The starting design was a 70-residue minibinder with a β-sheet and a helix, modelled against a bacterial NTR domain-containing protein. All structures and binding effects described here are computed predictions, and experiments might show something different.

Target sequence: MAFLALAALLAATHASACQCFNFSRAEIVQRADIVFEGTVAAVTVARGQVQATIDVQRLEKGPDLTSITLLTPASAAACGVSFRVPQRVIVAARRDGRVWRTDLCMALALRPLPFVPSR

Starting binder sequence: EIYYYEKDGYSMVVIYYEEEKYYVFEVLLINKETGRWFYMMSYVPKSNEIEIDDMIKELFEEAKEILESQ

Here is the predicted structure of the unmutated complex.
Amino acid sequence: MAFLALAALLAATHASACQCFNFSRAEIVQRADIVFEGTVAAVTVARGQVQATIDVQRLEKGPDLTSITLLTPASAAACGVSFRVPQRVIVAARRDGRVWRTDLCMALALRPLPFVPSR
Amino acid sequence: EIYYYEKDGYSMVVIYYEEEKYYVFEVLLINKETGRWFYMMSYVPKSNEIEIDDMIKELFEEAKEILESQ
């Protein structure tokens, strides 16, 4: 009885959503297809995804693009990145077929340590 | 709100805010010696009564266990 009650209480205290494991900046840059600094020019939301168009200002890795459109989940629980217009950002993204994708875990790994999540 | 917590050579930052049905905690834990880190979001139903200080300590132990299990 006590073990069942304790287990039920622990399961009811909280639910985990987005989790990011300890990839280094170097590992994220190596895995990414593009890494850049830019300014968010437009944001649209549809079908649970955020589409952000970003003017590229400094390229660290990848094709020499002046503008890029990214997809990220619309919810923070799904590790989506909140983009605002205008916003200066540093982004790593992977090519997934015809689209570029990013998430919060890639964004966090690009920040200097120690750091504070900003959204 | 932002909470800072340090214990056992770890540094933890927690961003706390509320949604309609949940208390929301964004947790970042960093091992200060190695630089290894772990991030998680935790949702707590508002039907539960919580004490923030107790939640911070519980989140620390959970995040530490996860980070050390990697």

The binder's fourth strand lay alongside the target's strand from A15 to F21. Backbone hydrogen bonds joined binder Y43 to target A15, M41 to A17 and C18, Y39 to C20, and W37 to N22 in the loop beyond. Nearby, binder V13, I15, L28 and I30 met the target's tail, P114 to P117, while Q70 rested on target F21.

Each candidate was compared with the parent sequence, meaning the best design up to that point. Mutations always refer to the binder.

## Candidate 1: E58T and I66N

Both mutations lay in the binder's helix, where E58 had no steady contact and I66 only grazed target Q19 and F21. The candidate scored below the parent sequence and gave no reliable bound structure. Threonine and asparagine suit helices less well than the residues they replaced, which may have mattered, but their effects could not be separated.

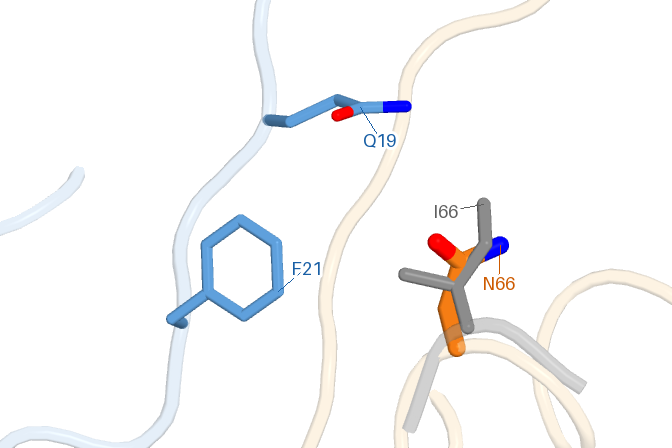
I66N near target Q19 and F21, with the old side chain gray, the new one orange and target residues blue. Only one of the repeated predictions is pictured each time, with dashes for its possible hydrogen bonds; the text counts only contacts that most of the models share.

## Candidate 2: Y39I and Y43N

These mutations removed two aromatic rings from the fourth strand. Y39 had packed against target C18, C20, L104, L108 and P117, and Y43 against A17 and A77. Predicted binding was reduced, and the model could not place the binder with confidence. The smaller side chains probably covered this nonpolar surface less well.

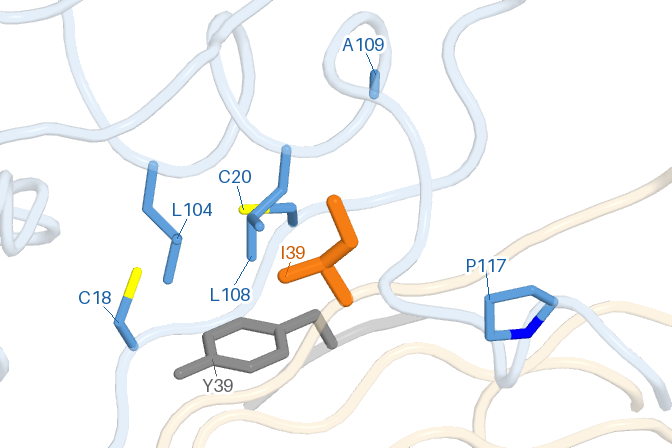
Y39I with target C18, C20, L104, L108 and P117.

## Candidate 3: W37N and Y43F

W37 had lain against target C20, N22, L108 and A109, and Y43 against A17 and A77. With both replaced, the modelled interaction got much stronger, and this candidate became the parent sequence.

N37 kept the backbone pairing with target N22, and its side chain hydrogen-bonded to the backbone of N22 and F23. F43 retained the tyrosine's contacts. Binder L28 and Y39 now reached target F23 and binder E62 bonded to S16, although some contacts with the tail and C18 disappeared. Asparagine's short amide plausibly suited the loop backbone better than a bulky indole, but neither mutation was tested alone.

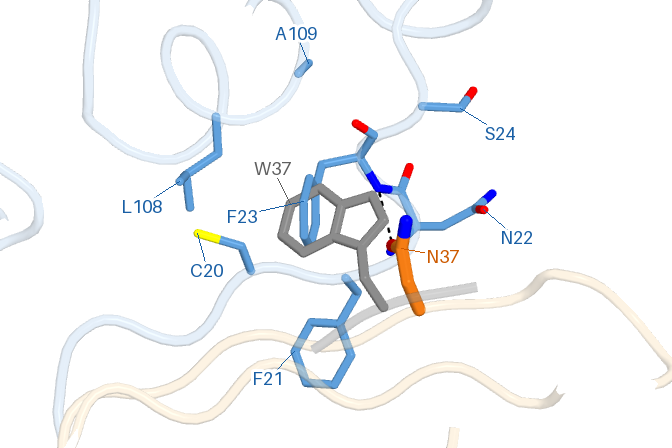
W37N with target C20, N22, F23, L108 and A109.

## Candidate 4: I66Q

In the new parent sequence, helix residue I66 packed against target F21. Glutamine here came out behind in the prediction. It only brushed target Q19 and F21, suggesting that the exposed ring preferred a nonpolar partner. That reading also fitted the earlier candidate carrying I66N.

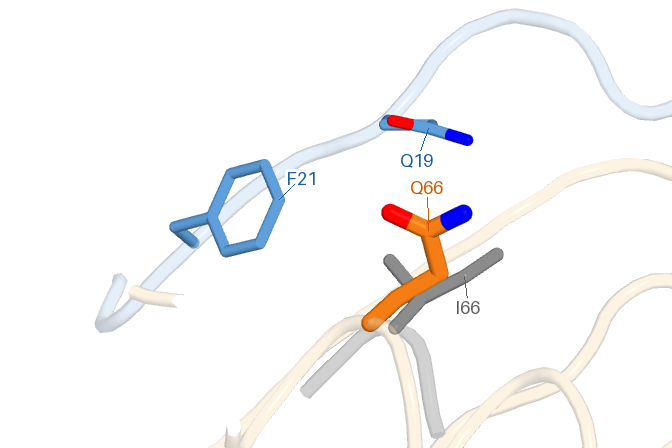
I66Q beside target Q19 and F21.

## Candidate 5: E26V

E26, on the third strand, had no lasting contact with the target. Replacing it with valine sharply reduced predicted binding and left no dependable pose. The contacts did not explain this, since valine generally suits strands and no steady interaction had been removed.

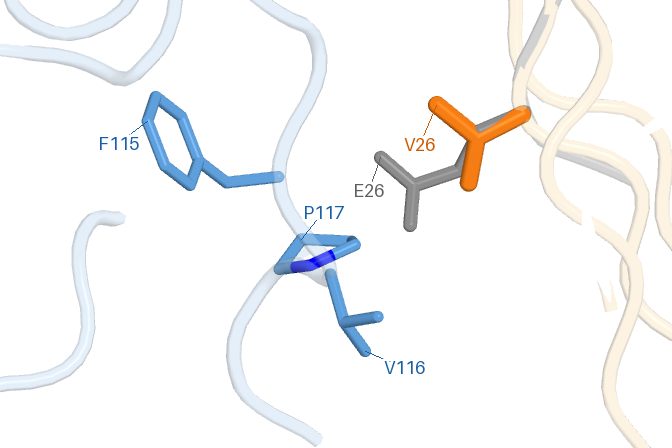
E26V laid onto the parent sequence's pose, near target F115, V116 and P117.

## Candidate 6: S42Y

S42, on the fourth strand, had made only glancing contact with target H14, A15 and S16. The tyrosine variant scored far below the parent sequence. Its ring packed on target H14, but the hydrogen bond from binder E62 to target S16 was lost, as was M41's packing on target C18. A large side chain may have crowded the paired strands, outweighing its added contact.

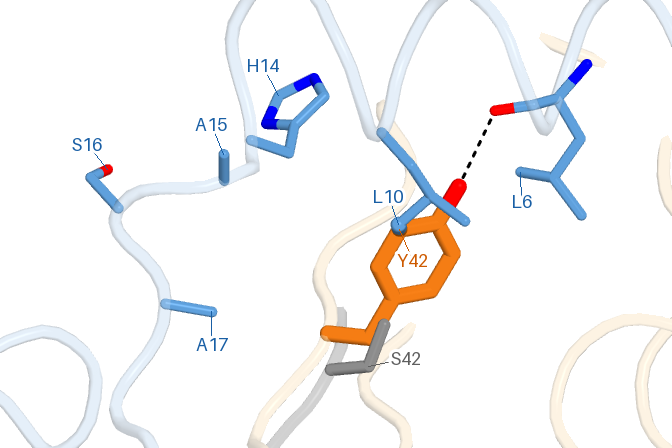
S42Y beside target H14, A15, S16 and A17.

## Candidate 7: Y39W

Y39 sat among target C20, F23, L104 and L108. With tryptophan in its place, the modelled interaction got weaker. W39 kept the backbone bond to C20 and reached C18, but no longer touched L104. Binder F43 also lost target A77, and a new salt bridge between binder E26 and target R111 did not rescue the result. The larger ring probably fitted this hollow less well than tyrosine did.

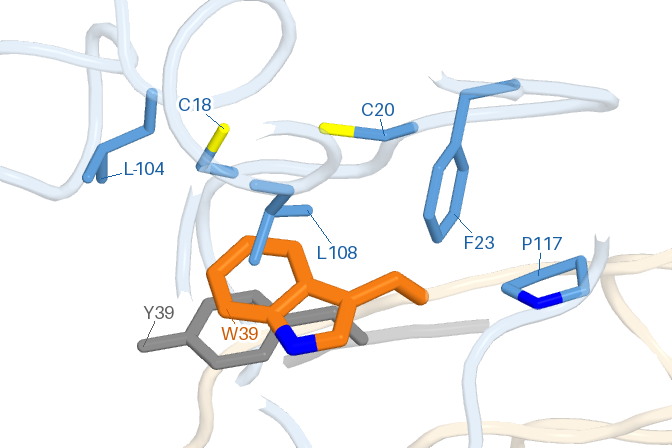
Y39W among target C18, C20, F23, L104 and L108.

## Candidate 8: L28F and I30Y

On the third strand, L28 had touched target F23, while I30 by now had no steady partner. Making both aromatic improved predicted binding, and the pair was carried forward.

F28 packed against target L108, L113, P114 and F115, and Y30 against F115 and P117. Binder V13 also gained contact with F115. Flat rings pack well against proline and phenylalanine, so better coverage of the hydrophobic tail was the likely reason, though the share owed to each mutation was unknown.

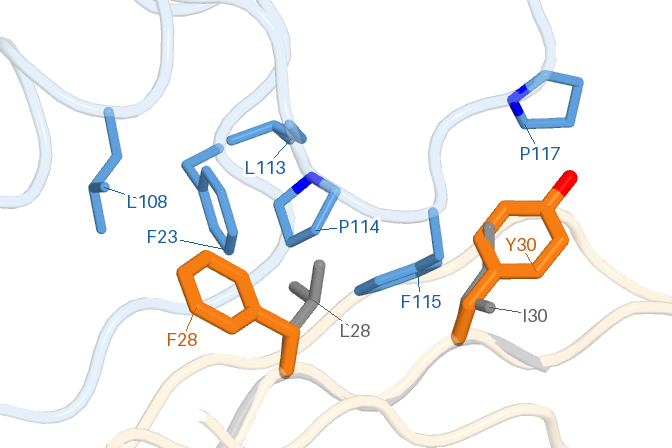
L28F and I30Y, with the old binder laid onto the new pose, among target L108, L113, P114, F115 and P117.

## Candidate 9: L29R and F43P

L29 had no regular target contact, whereas F43 paired with the backbone of target A15 and covered A17 and A77. This candidate fell far behind in the prediction, with no trustworthy placement. Proline lacks a backbone NH and distorts strands, so it could have disrupted the pairing. Arginine at 29 might also have disturbed the binder's own packing.

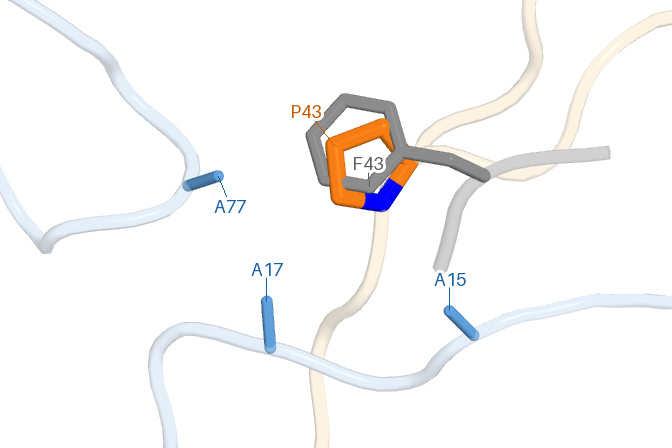
F43P laid onto the parent sequence's pose, with target A15, A17 and A77.

## Candidate 10: E58Y and L59F

In the helix, E58 now lay against target H14, which L59 just skimmed. The two aromatic replacements were expected to hurt binding. Y58 packed on target L10 and H14, and F59 on H14, so the added contacts did not account for the decline. More buried surface was no guarantee of a better prediction.

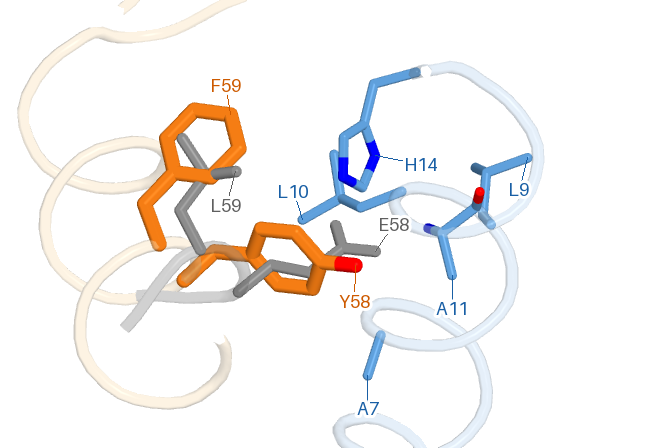
E58Y and L59F near target L10 and H14.

## Candidate 11: V13I and Y39H

V13, on the second strand, touched target P114 and F115, while Y39 still met C20, F23, L104 and L108. The modelled interaction became much weaker, and the binder's position was uncertain. Histidine is smaller and more polar than tyrosine and may have suited these greasy neighbours poorly, although the extra bulk at 13 could have contributed.

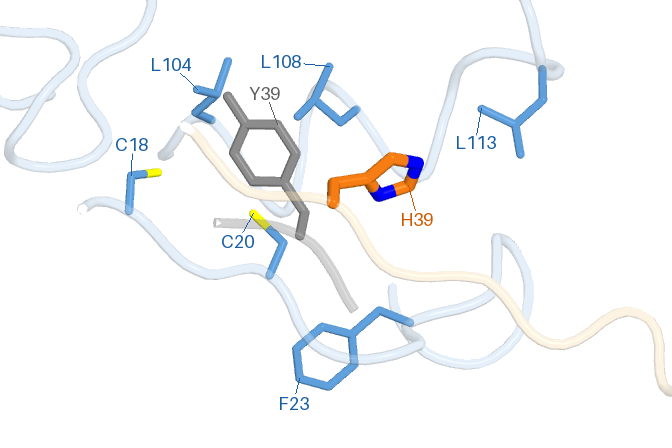
Y39H with target C20, F23, L104 and L108.

## Candidate 12: Y30W and M55L

Y30 had rested on target F115 and P117, and helix residue M55 had lightly touched H14. Predicted binding was essentially unchanged, so the parent sequence was kept. W30 held target P117 but lost F115, while L55 packed on H14. Both substitutions may have been tolerated, or their effects may have cancelled.

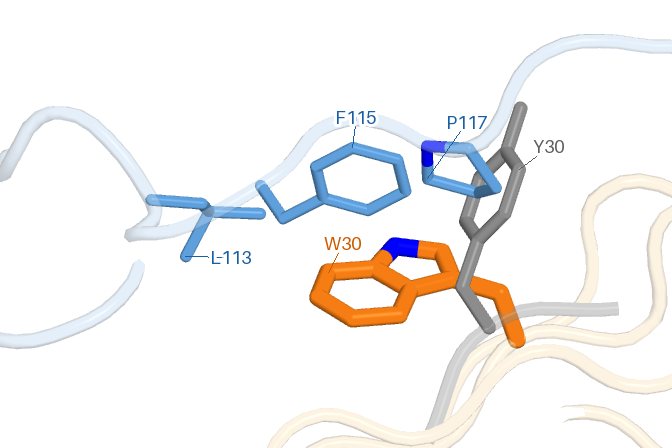
Y30W beside target F115 and P117.

## Candidate 13: Y39A and M41A

Here two central side chains were cut back to methyl groups. Y39 had filled the space by target L104 and L108, and M41 had packed on A76 while its backbone paired with A17 and C18. The candidate scored far below the parent sequence, and no convincing complex emerged. Alanine can still form backbone hydrogen bonds, so the result suggested that strand pairing needed support from side chains.

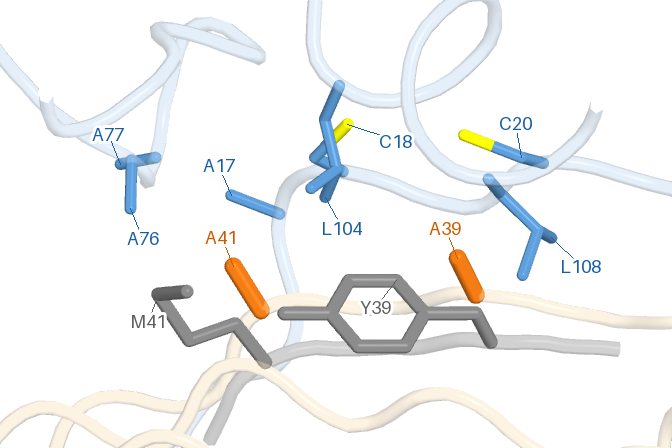
Y39A and M41A with target A17, C18, C20, A76, L104 and L108.

## Candidate 14: N48S

Loop residue N48 had hydrogen-bonded to the backbone of target T13. Serine came out about level in the prediction and was not retained. S48 made no steady contact; elsewhere, binder S42 gained a bond to target S16 and F43 lost its packing on A17. The peripheral bond to T13 appeared dispensable.

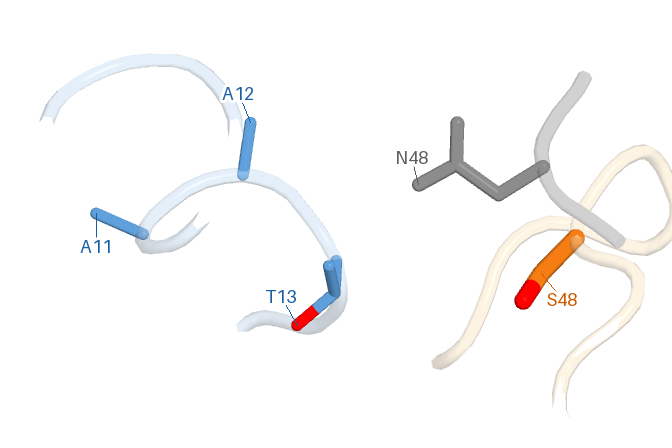
N48S near target A11, A12 and T13.

## Candidate 15: M41N

M41 had contributed backbone bonds to target A17 and C18 and side-chain packing on A76. With asparagine, predicted binding improved, and the mutation entered the parent sequence.

N41 preserved the strand pairing, packed on target C18 and added side-chain hydrogen bonds to the backbone of C18 and A76. Binder F38 also reached target C20, and F43 reached A76. The amide probably helped by satisfying backbone groups on separate segments of the target, which neither methionine's side chain nor alanine's could do in the same way.

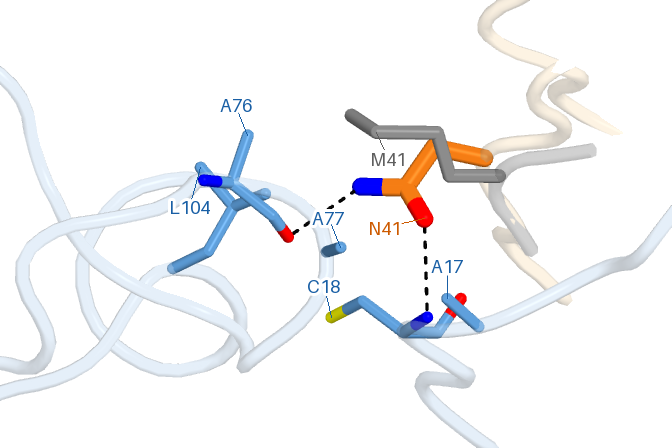
M41N with target A17, C18, A76, A77 and L104.

## Candidate 16: N48D and E65F

N48 now made only slight contact with target T13, and helix residue E65 had no steady partner. The candidate scored about the same as the parent sequence, which was retained. Neither D48 nor F65 engaged the target, consistent with both lying outside the main interface, though binder F38 lost its contact with target C20.

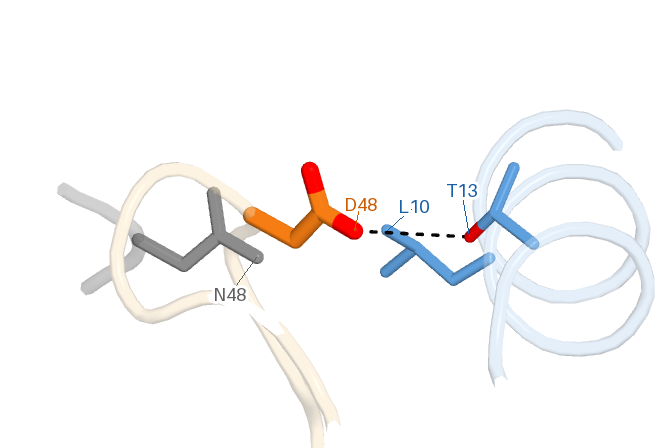
N48D near target L10 and T13.

## Candidate 17: L29F and E62L

L29 remained without a steady target contact, and helix residue E62 just reached target H14 and S16. The pair came out behind in the prediction. F29 still did not engage the target, L62 packed on target L10, and binder F38 lost its packing on C20. Strain within the binder or loss of a polar group near S16 was possible, but the contacts did not settle the cause.

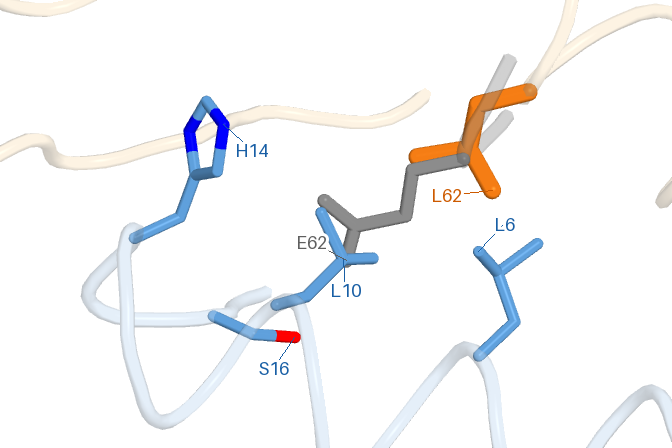
E62L near target L10, H14 and S16.

## The final design

Candidate 15 was the best overall, carrying L28F, I30Y, W37N, M41N and Y43F. Its predicted binding was much stronger than that of the starting design, and its interface was modelled with confidence.

Final binder sequence: EIYYYEKDGYSMVVIYYEEEKYYVFEVFLYNKETGRNFYMNSFVPKSNEIEIDDMIKELFEEAKEILESQ

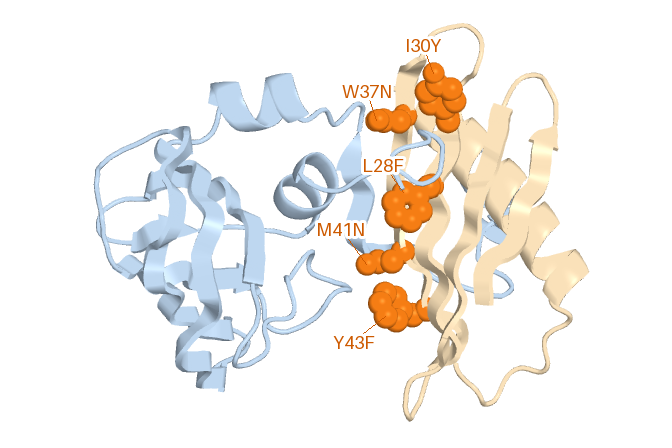
The final complex, with the target pale blue, the binder pale orange and side chains that differ from the start shown as orange spheres.

The predictions favored a binder strand paired with target A15 to N22 through positions 37, 39, 41 and 43. Asparagine suited 41 and appeared to suit 37, where short amides could bond to the target's backbone. Tyrosine was the preferred residue tried at 39, against target C20, F23, L104 and L108, while phenylalanine at 43 covered A17, A76 and A77. Around this strand, the model favored aromatic rings at 28 and 30, alongside V13, over the target's hydrophobic tail, and nonpolar I66, which joined F38 on target F21.

The predictions argued against bulk at 42, a polar residue at 66, tryptophan at 39 and valine at 26. Less directly, because they came with other mutations, they disfavored smaller residues at 39, proline in the pairing strand and extra hydrophobic bulk on the helix near target L10 and H14.